Designing a nanobody against a GYD domain protein

The target is a GYD domain-containing protein from unclassified candidate division Zixibacteria.

Target sequence, possibly one domain of the full protein: MPKFVVMAKGTMEIKKNIKELKQKFIDLSNLFKAKEARVINAYAVMGYYDYLFITEASNLETAFELSAMIGAMGSFECETWPIMPLEELYDLI

Starting nanobody, numbered sequentially rather than by an antibody scheme: QVQLVESGGGLVQPGGSLRLSCAASGFTGGLPAMNWYRQVPGQGLEWVTSILISGSAAYADSVKGRFTVSRDNPKSTVSLQMNSLKPEDTGVYYCMATEGYYSTIQHWGQGTQVTVSS

Every structure and outcome here was computed, with effects judged by comparing predicted interfaces, and nothing was measured.

The first mutant changed M to I at position 96, at the base of the nanobody's CDR3, where methionine lightly brushed the target's A72 and M73. Predicted binding was weaker, and the starting design remained the current lead. The mutant could not be placed reliably on the target, so its contacts are unknown. Isoleucine branches close to the backbone and may fit poorly where a flexible methionine can adapt.

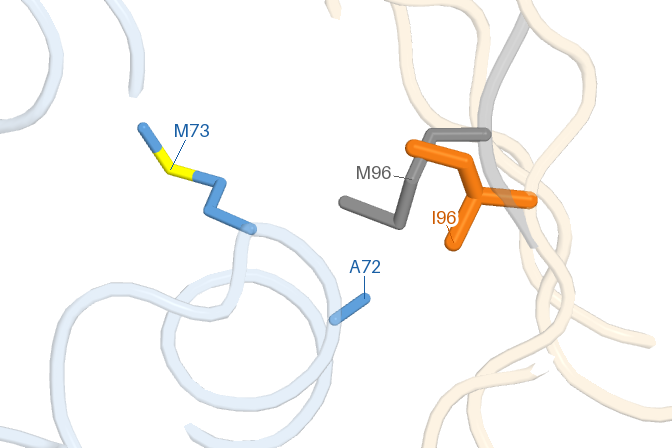
M to I at position 96 beside A72 and M73, with the old side chain in gray, the new one in orange and target residues in blue. Each close-up shows one of several predicted models, with close polar atoms joined by dashes; the description keeps to bonds found in a majority of the models.

In CDR2, S to R at position 50 replaced a serine that only grazed the target's M73. Predicted affinity was far lower, and no dependable binding geometry emerged. A long, charged arginine probably had no room against this nonpolar part of the target.

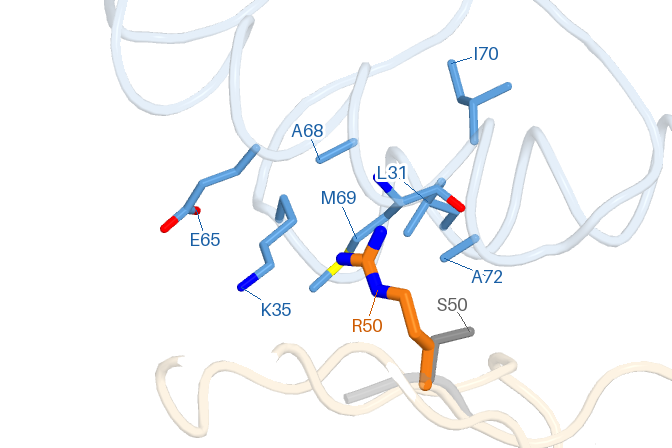
S to R at position 50, laid onto the earlier design's pose, with target residues including L31, A68, M69 and A72.

Y to N at position 59, also in CDR2, exchanged a tyrosine that had marginal contact with the target's N30 and A34. Predicted binding was stronger, and this mutant became the current lead. Asparagine touched the same residues just as faintly, so the contacts do not explain the gain.

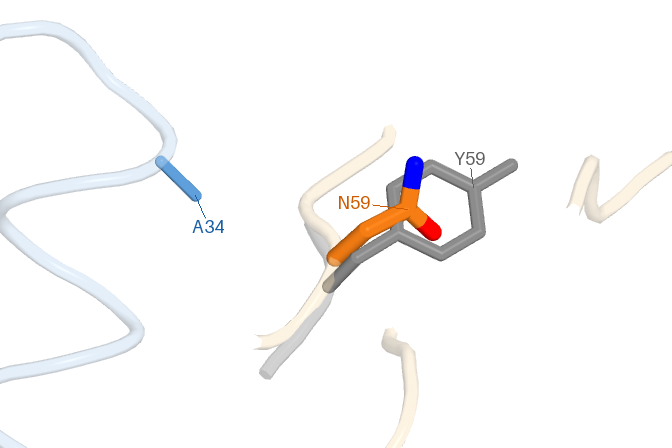
Y to N at position 59, near the target's A34.

Nearby came A to T at position 57, where the current lead's alanine skimmed the target's K35 and M69. Predicted affinity was essentially unchanged, and the mutation was not kept. Threonine made a backbone hydrogen bond to K35, but alanine had done so in the starting design, so that bond did not require the new side chain.

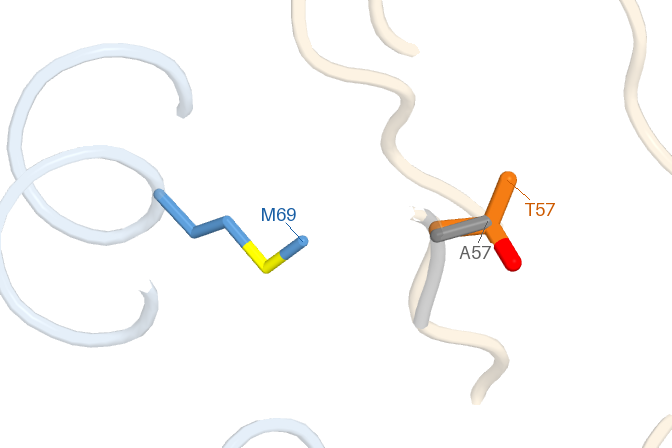
A to T at position 57, near the target's M69.

The mutation Y to Q at position 102 altered a CDR3 residue in faint contact with the target's E77 and C78. It left predicted binding about the same and was set aside. Glutamine hydrogen bonded to S67 and to the backbones of S67 and C78. Polar groups give up bonds to water when they pair, which may be why these brought no net benefit.

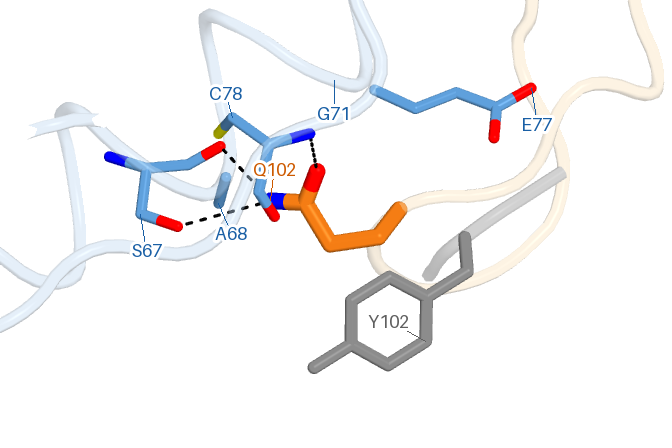
Y to Q at position 102, with target residues including S67, E77 and C78.

With T to M at position 98, CDR3 lost a threonine that rested against the target's A72 and hydrogen bonded to its backbone. Predicted affinity was lower. Methionine lay against A72 and G74 but had no hydroxyl to make the bond, and the extra nonpolar contact apparently did not compensate.

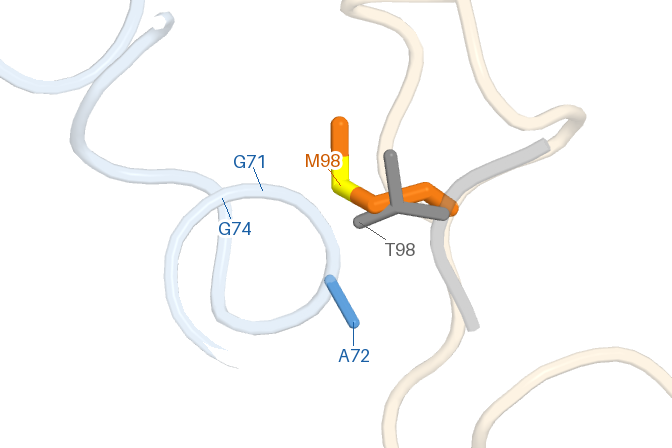
T to M at position 98, with the target's G71, A72 and G74.

Further along CDR3, T to I at position 104 replaced a threonine that leaned on the target's E77. Predicted binding held about level, and threonine stayed. Isoleucine contacted T11, G71 and E77 and made a backbone hydrogen bond to E77, while the nanobody's Q106 came up against the target's E13. This broader footprint was tolerated without any evident advantage.

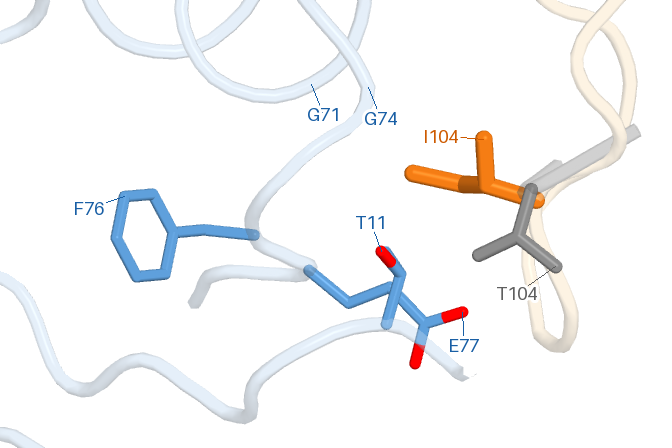
T to I at position 104, with target residues including T11, G71 and E77.

In CDR1, the mutation was N to R at position 35, whose asparagine hydrogen bonded to the backbone of the target's A72. Predicted binding was much weaker, and the arrangement of the complex became uncertain. A short amide could meet the target backbone at close range, whereas arginine was probably too long for that space.

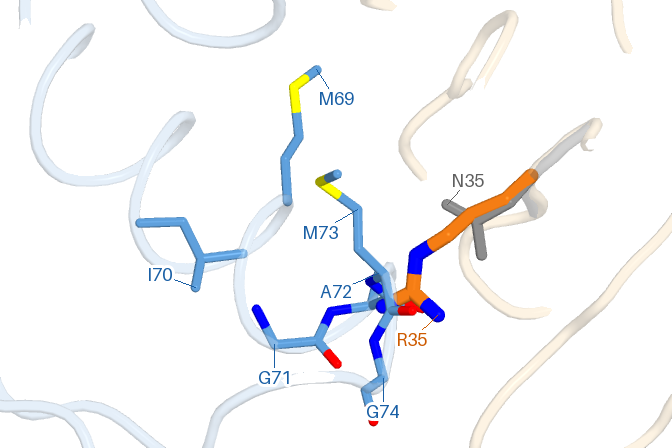
N to R at position 35, laid onto the earlier design's pose, with target residues including G71, A72 and M73.

Another mutant carried Y to V at position 102, replacing the tyrosine that brushed the target's E77 and C78. This lowered predicted affinity. Valine sat against E77, a nonpolar group beside an acidic one. Since glutamine had been tolerated, the position may prefer a longer side chain with a polar end.

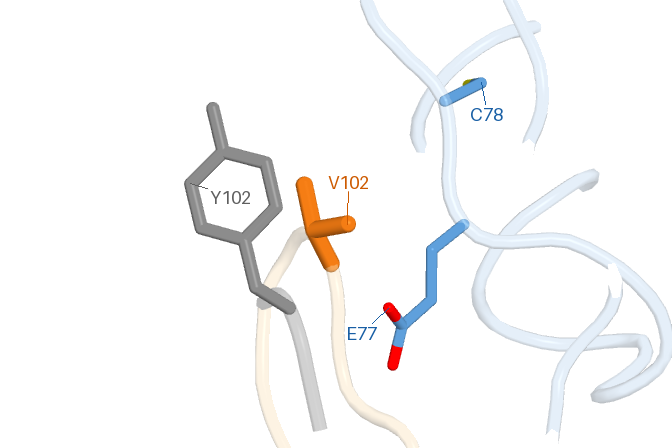
Y to V at position 102, with the target's E77 and C78.

S to V at position 50 changed the serine that, in the current lead, lay just within reach of the target's M69 and M73. Predicted affinity was higher, making this the current lead, with both N59 and V50. Valine settled against M69, although the nanobody's L52 lost contact with the target's E65. Together with the arginine result, this suggests a tight, greasy space suited to a small hydrophobic side chain.

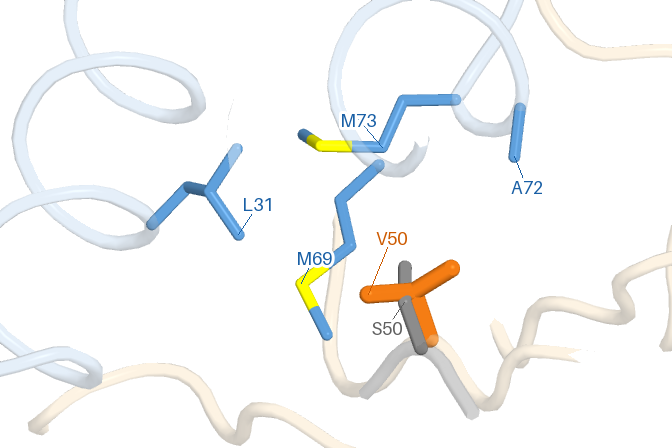
S to V at position 50, with the target's L31, M69, A72 and M73.

Y to F at position 101 removed the hydroxyl from a CDR3 tyrosine that lay against the target's A68. Predicted binding showed no real change, and the mutation was not carried forward. Phenylalanine kept no consistent contact with the target, which suggests that the contact with A68 had contributed little.

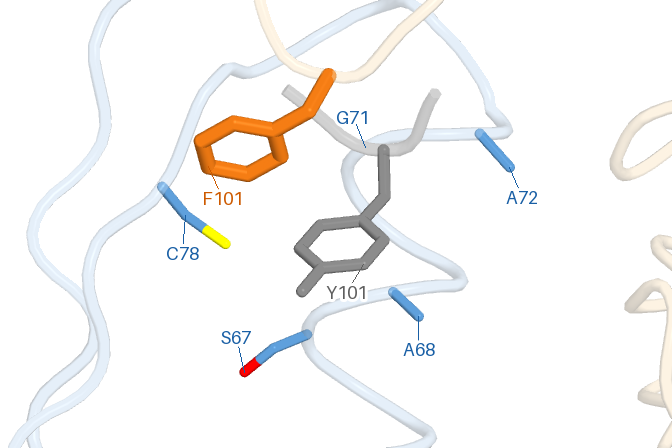
Y to F at position 101, with target residues including S67, A68 and A72.

Back in CDR2, L to Y at position 52 replaced a leucine nestled against the target's A68 and M69. The result was far lower predicted affinity, with no trustworthy placement of the nanobody. A rigid, bulky ring probably could not fit where leucine met the target helix.

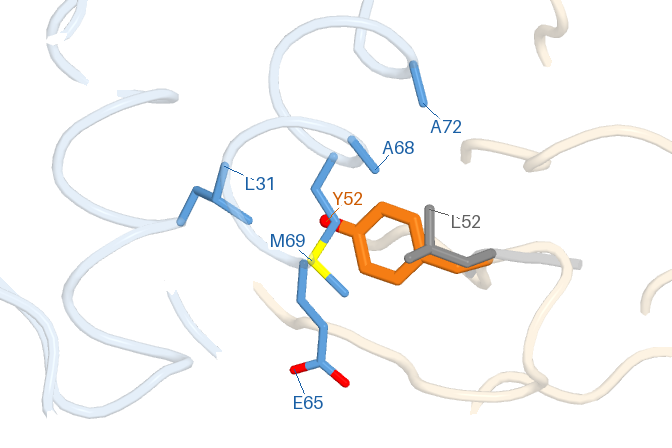
L to Y at position 52, laid onto the earlier design's pose, with target residues including E65, A68 and M69.

The serine changed by S to I at position 56, in CDR2, was hydrogen bonded to the target's E65. Predicted binding became weaker. Isoleucine touched E65 without bonding to it, and the nanobody's M96 lost its contact with the target's M73. Taking a polar partner away from the glutamate was a likely cost.

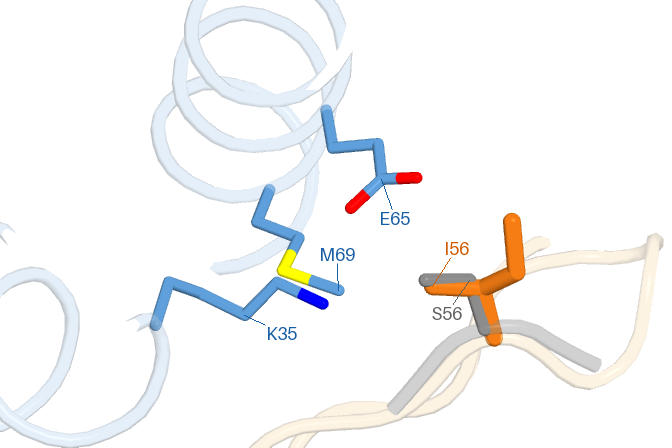
S to I at position 56, with the target's K35, E65 and M69.

N to Y at position 59 restored the original residue in place of the asparagine that grazed the target's N30 and A34. Predicted affinity was lower, so N59 stayed. Tyrosine again made only faint contact with those residues. The preference for asparagine thus held with V50 present, still without an explanation from the contacts.

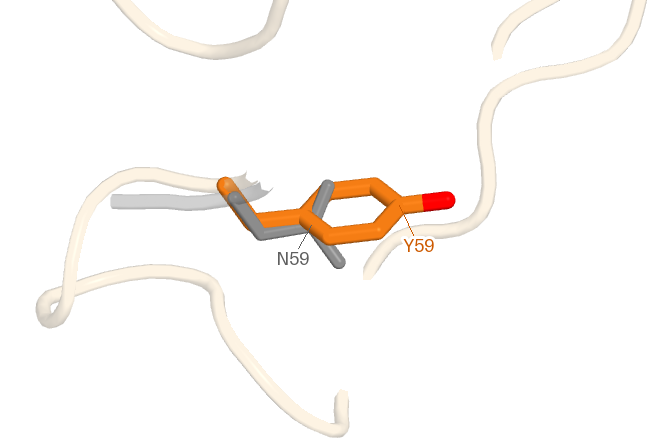
N to Y at position 59, with no target residue close enough to be drawn.

L to R at position 52 put a charged residue in place of the leucine resting on the target's A68 and M69. Predicted binding was far weaker, and the complex could not be modelled with confidence. Tyrosine and arginine are both longer and more polar than leucine, so this spot seems to need a compact hydrophobic residue.

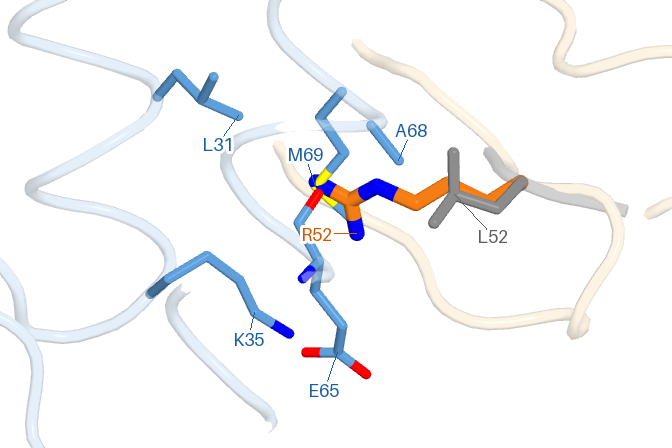
L to R at position 52, laid onto the earlier design's pose, with target residues including E65, A68 and M69.

S to N at position 56 swapped out the serine bonded to the target's E65. Predicted affinity stayed roughly where it was, and serine was retained. Asparagine lay against E65 and preserved the hydrogen bond, while the nanobody's A57 regained its backbone bond to the target's K35. M96 lost contact with M73 here too, so the missing bond to E65 is the better explanation for the isoleucine result.

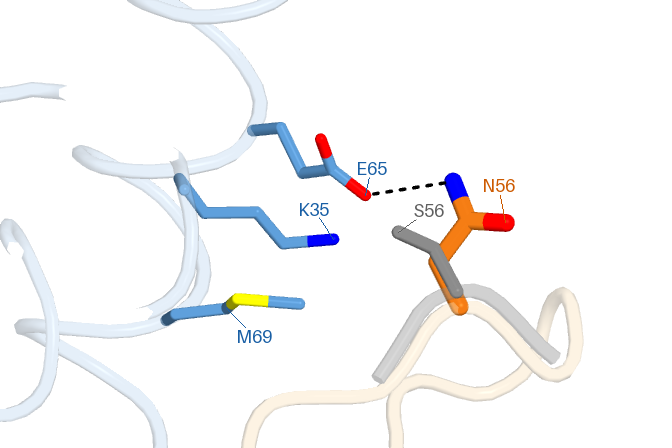
S to N at position 56, with the target's K35, E65 and M69.

N to P at position 59 again replaced the asparagine on the fringe of the target's N30 and A34. Weaker predicted binding followed. Proline's own contacts were just as slight, but elsewhere L52 gained contact with the target's E65, while D61 and M96 no longer rested against K33 and M73, respectively. Proline restricts the backbone and lacks an amide hydrogen, so it may have shifted how the nanobody sat.

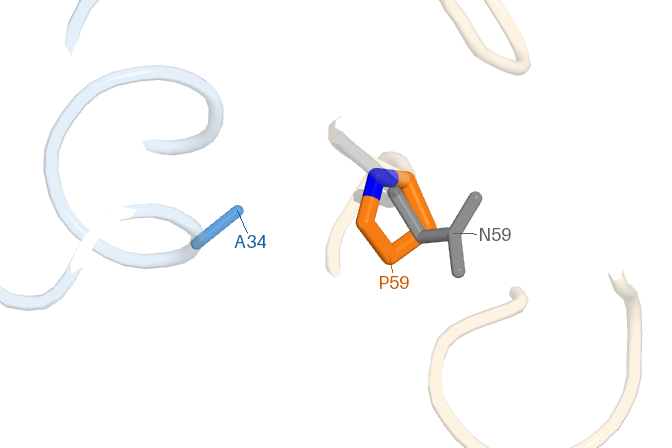
N to P at position 59, near the target's A34.

In CDR3, Q to N at position 106 shortened a side chain that hydrogen bonded to the backbone of the target's G74. Predicted binding was stronger, and the mutant became the current lead. Asparagine kept that bond and also lay against the target's E13 and hydrogen bonded to it. The nanobody's W108 gained a bond to E13 as well, and T104 bonded to the target's E77 through both backbone and side chain. The shorter amide may have let this stretch of the nanobody settle closer to the two glutamates.

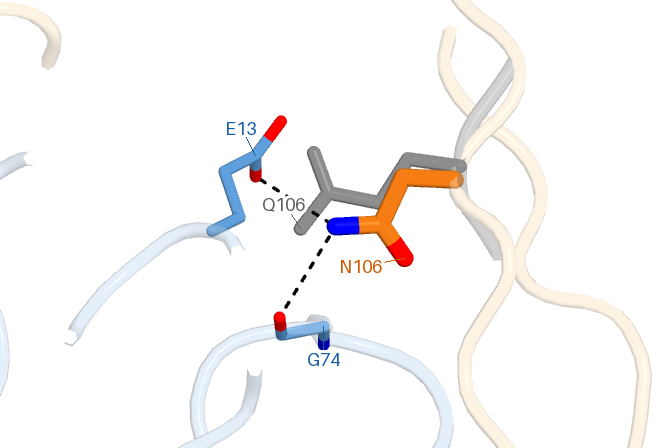
Q to N at position 106, with the target's E13 and G74.

That mutant was the best design overall, combining S to V at position 50, Y to N at position 59 and Q to N at position 106. Its predicted affinity was far higher than the starting design's, and its interface was modelled with confidence.

Final sequence: QVQLVESGGGLVQPGGSLRLSCAASGFTGGLPAMNWYRQVPGQGLEWVTVILISGSAANADSVKGRFTVSRDNPKSTVSLQMNSLKPEDTGVYYCMATEGYYSTINHWGQGTQVTVSS

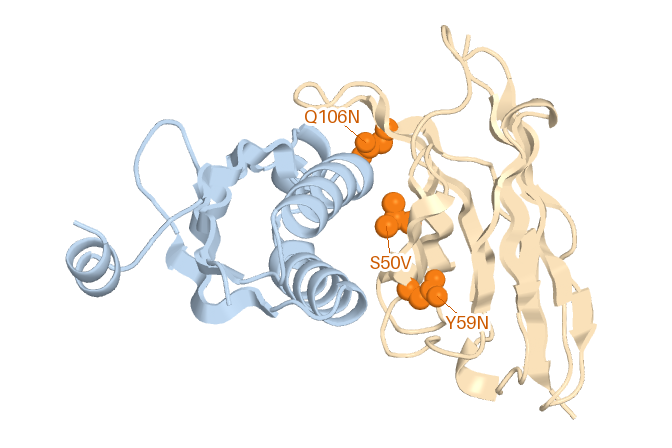
The whole final complex, with the target in pale blue, the nanobody in pale orange and the side chains that differ from the start as orange spheres.

Against this target, the predictions favor closely fitting hydrophobic side chains over the helical patch of A68, M69, A72 and M73. The nanobody supplied these with V50, L52, A58 and M96, while its framework W47 covered the target's D27, N30, L31 and M73. They also favor hydrogen bonds to the target backbone, from the short polar N35 and T98 to A72, from Y37 to M73 and from N106 to G74.

Around that core, the predictions favor polar partners for the target's charged residues: serine or asparagine at position 56 for E65, N106 and W108 for E13, and D61 in a salt bridge with K33, though positions 37, 47, 58, 61 and 108 were never varied. Position 104, beside E77, accepted threonine or isoleucine, and position 59 preferred asparagine to tyrosine or proline for reasons that remain unclear. The clearest things to avoid are arginine at positions 35, 50 and 52 and tyrosine at position 52. Smaller predicted penalties came from trading away the hydrogen bonds at positions 56 and 98, and from isoleucine at position 96 or valine at position 102.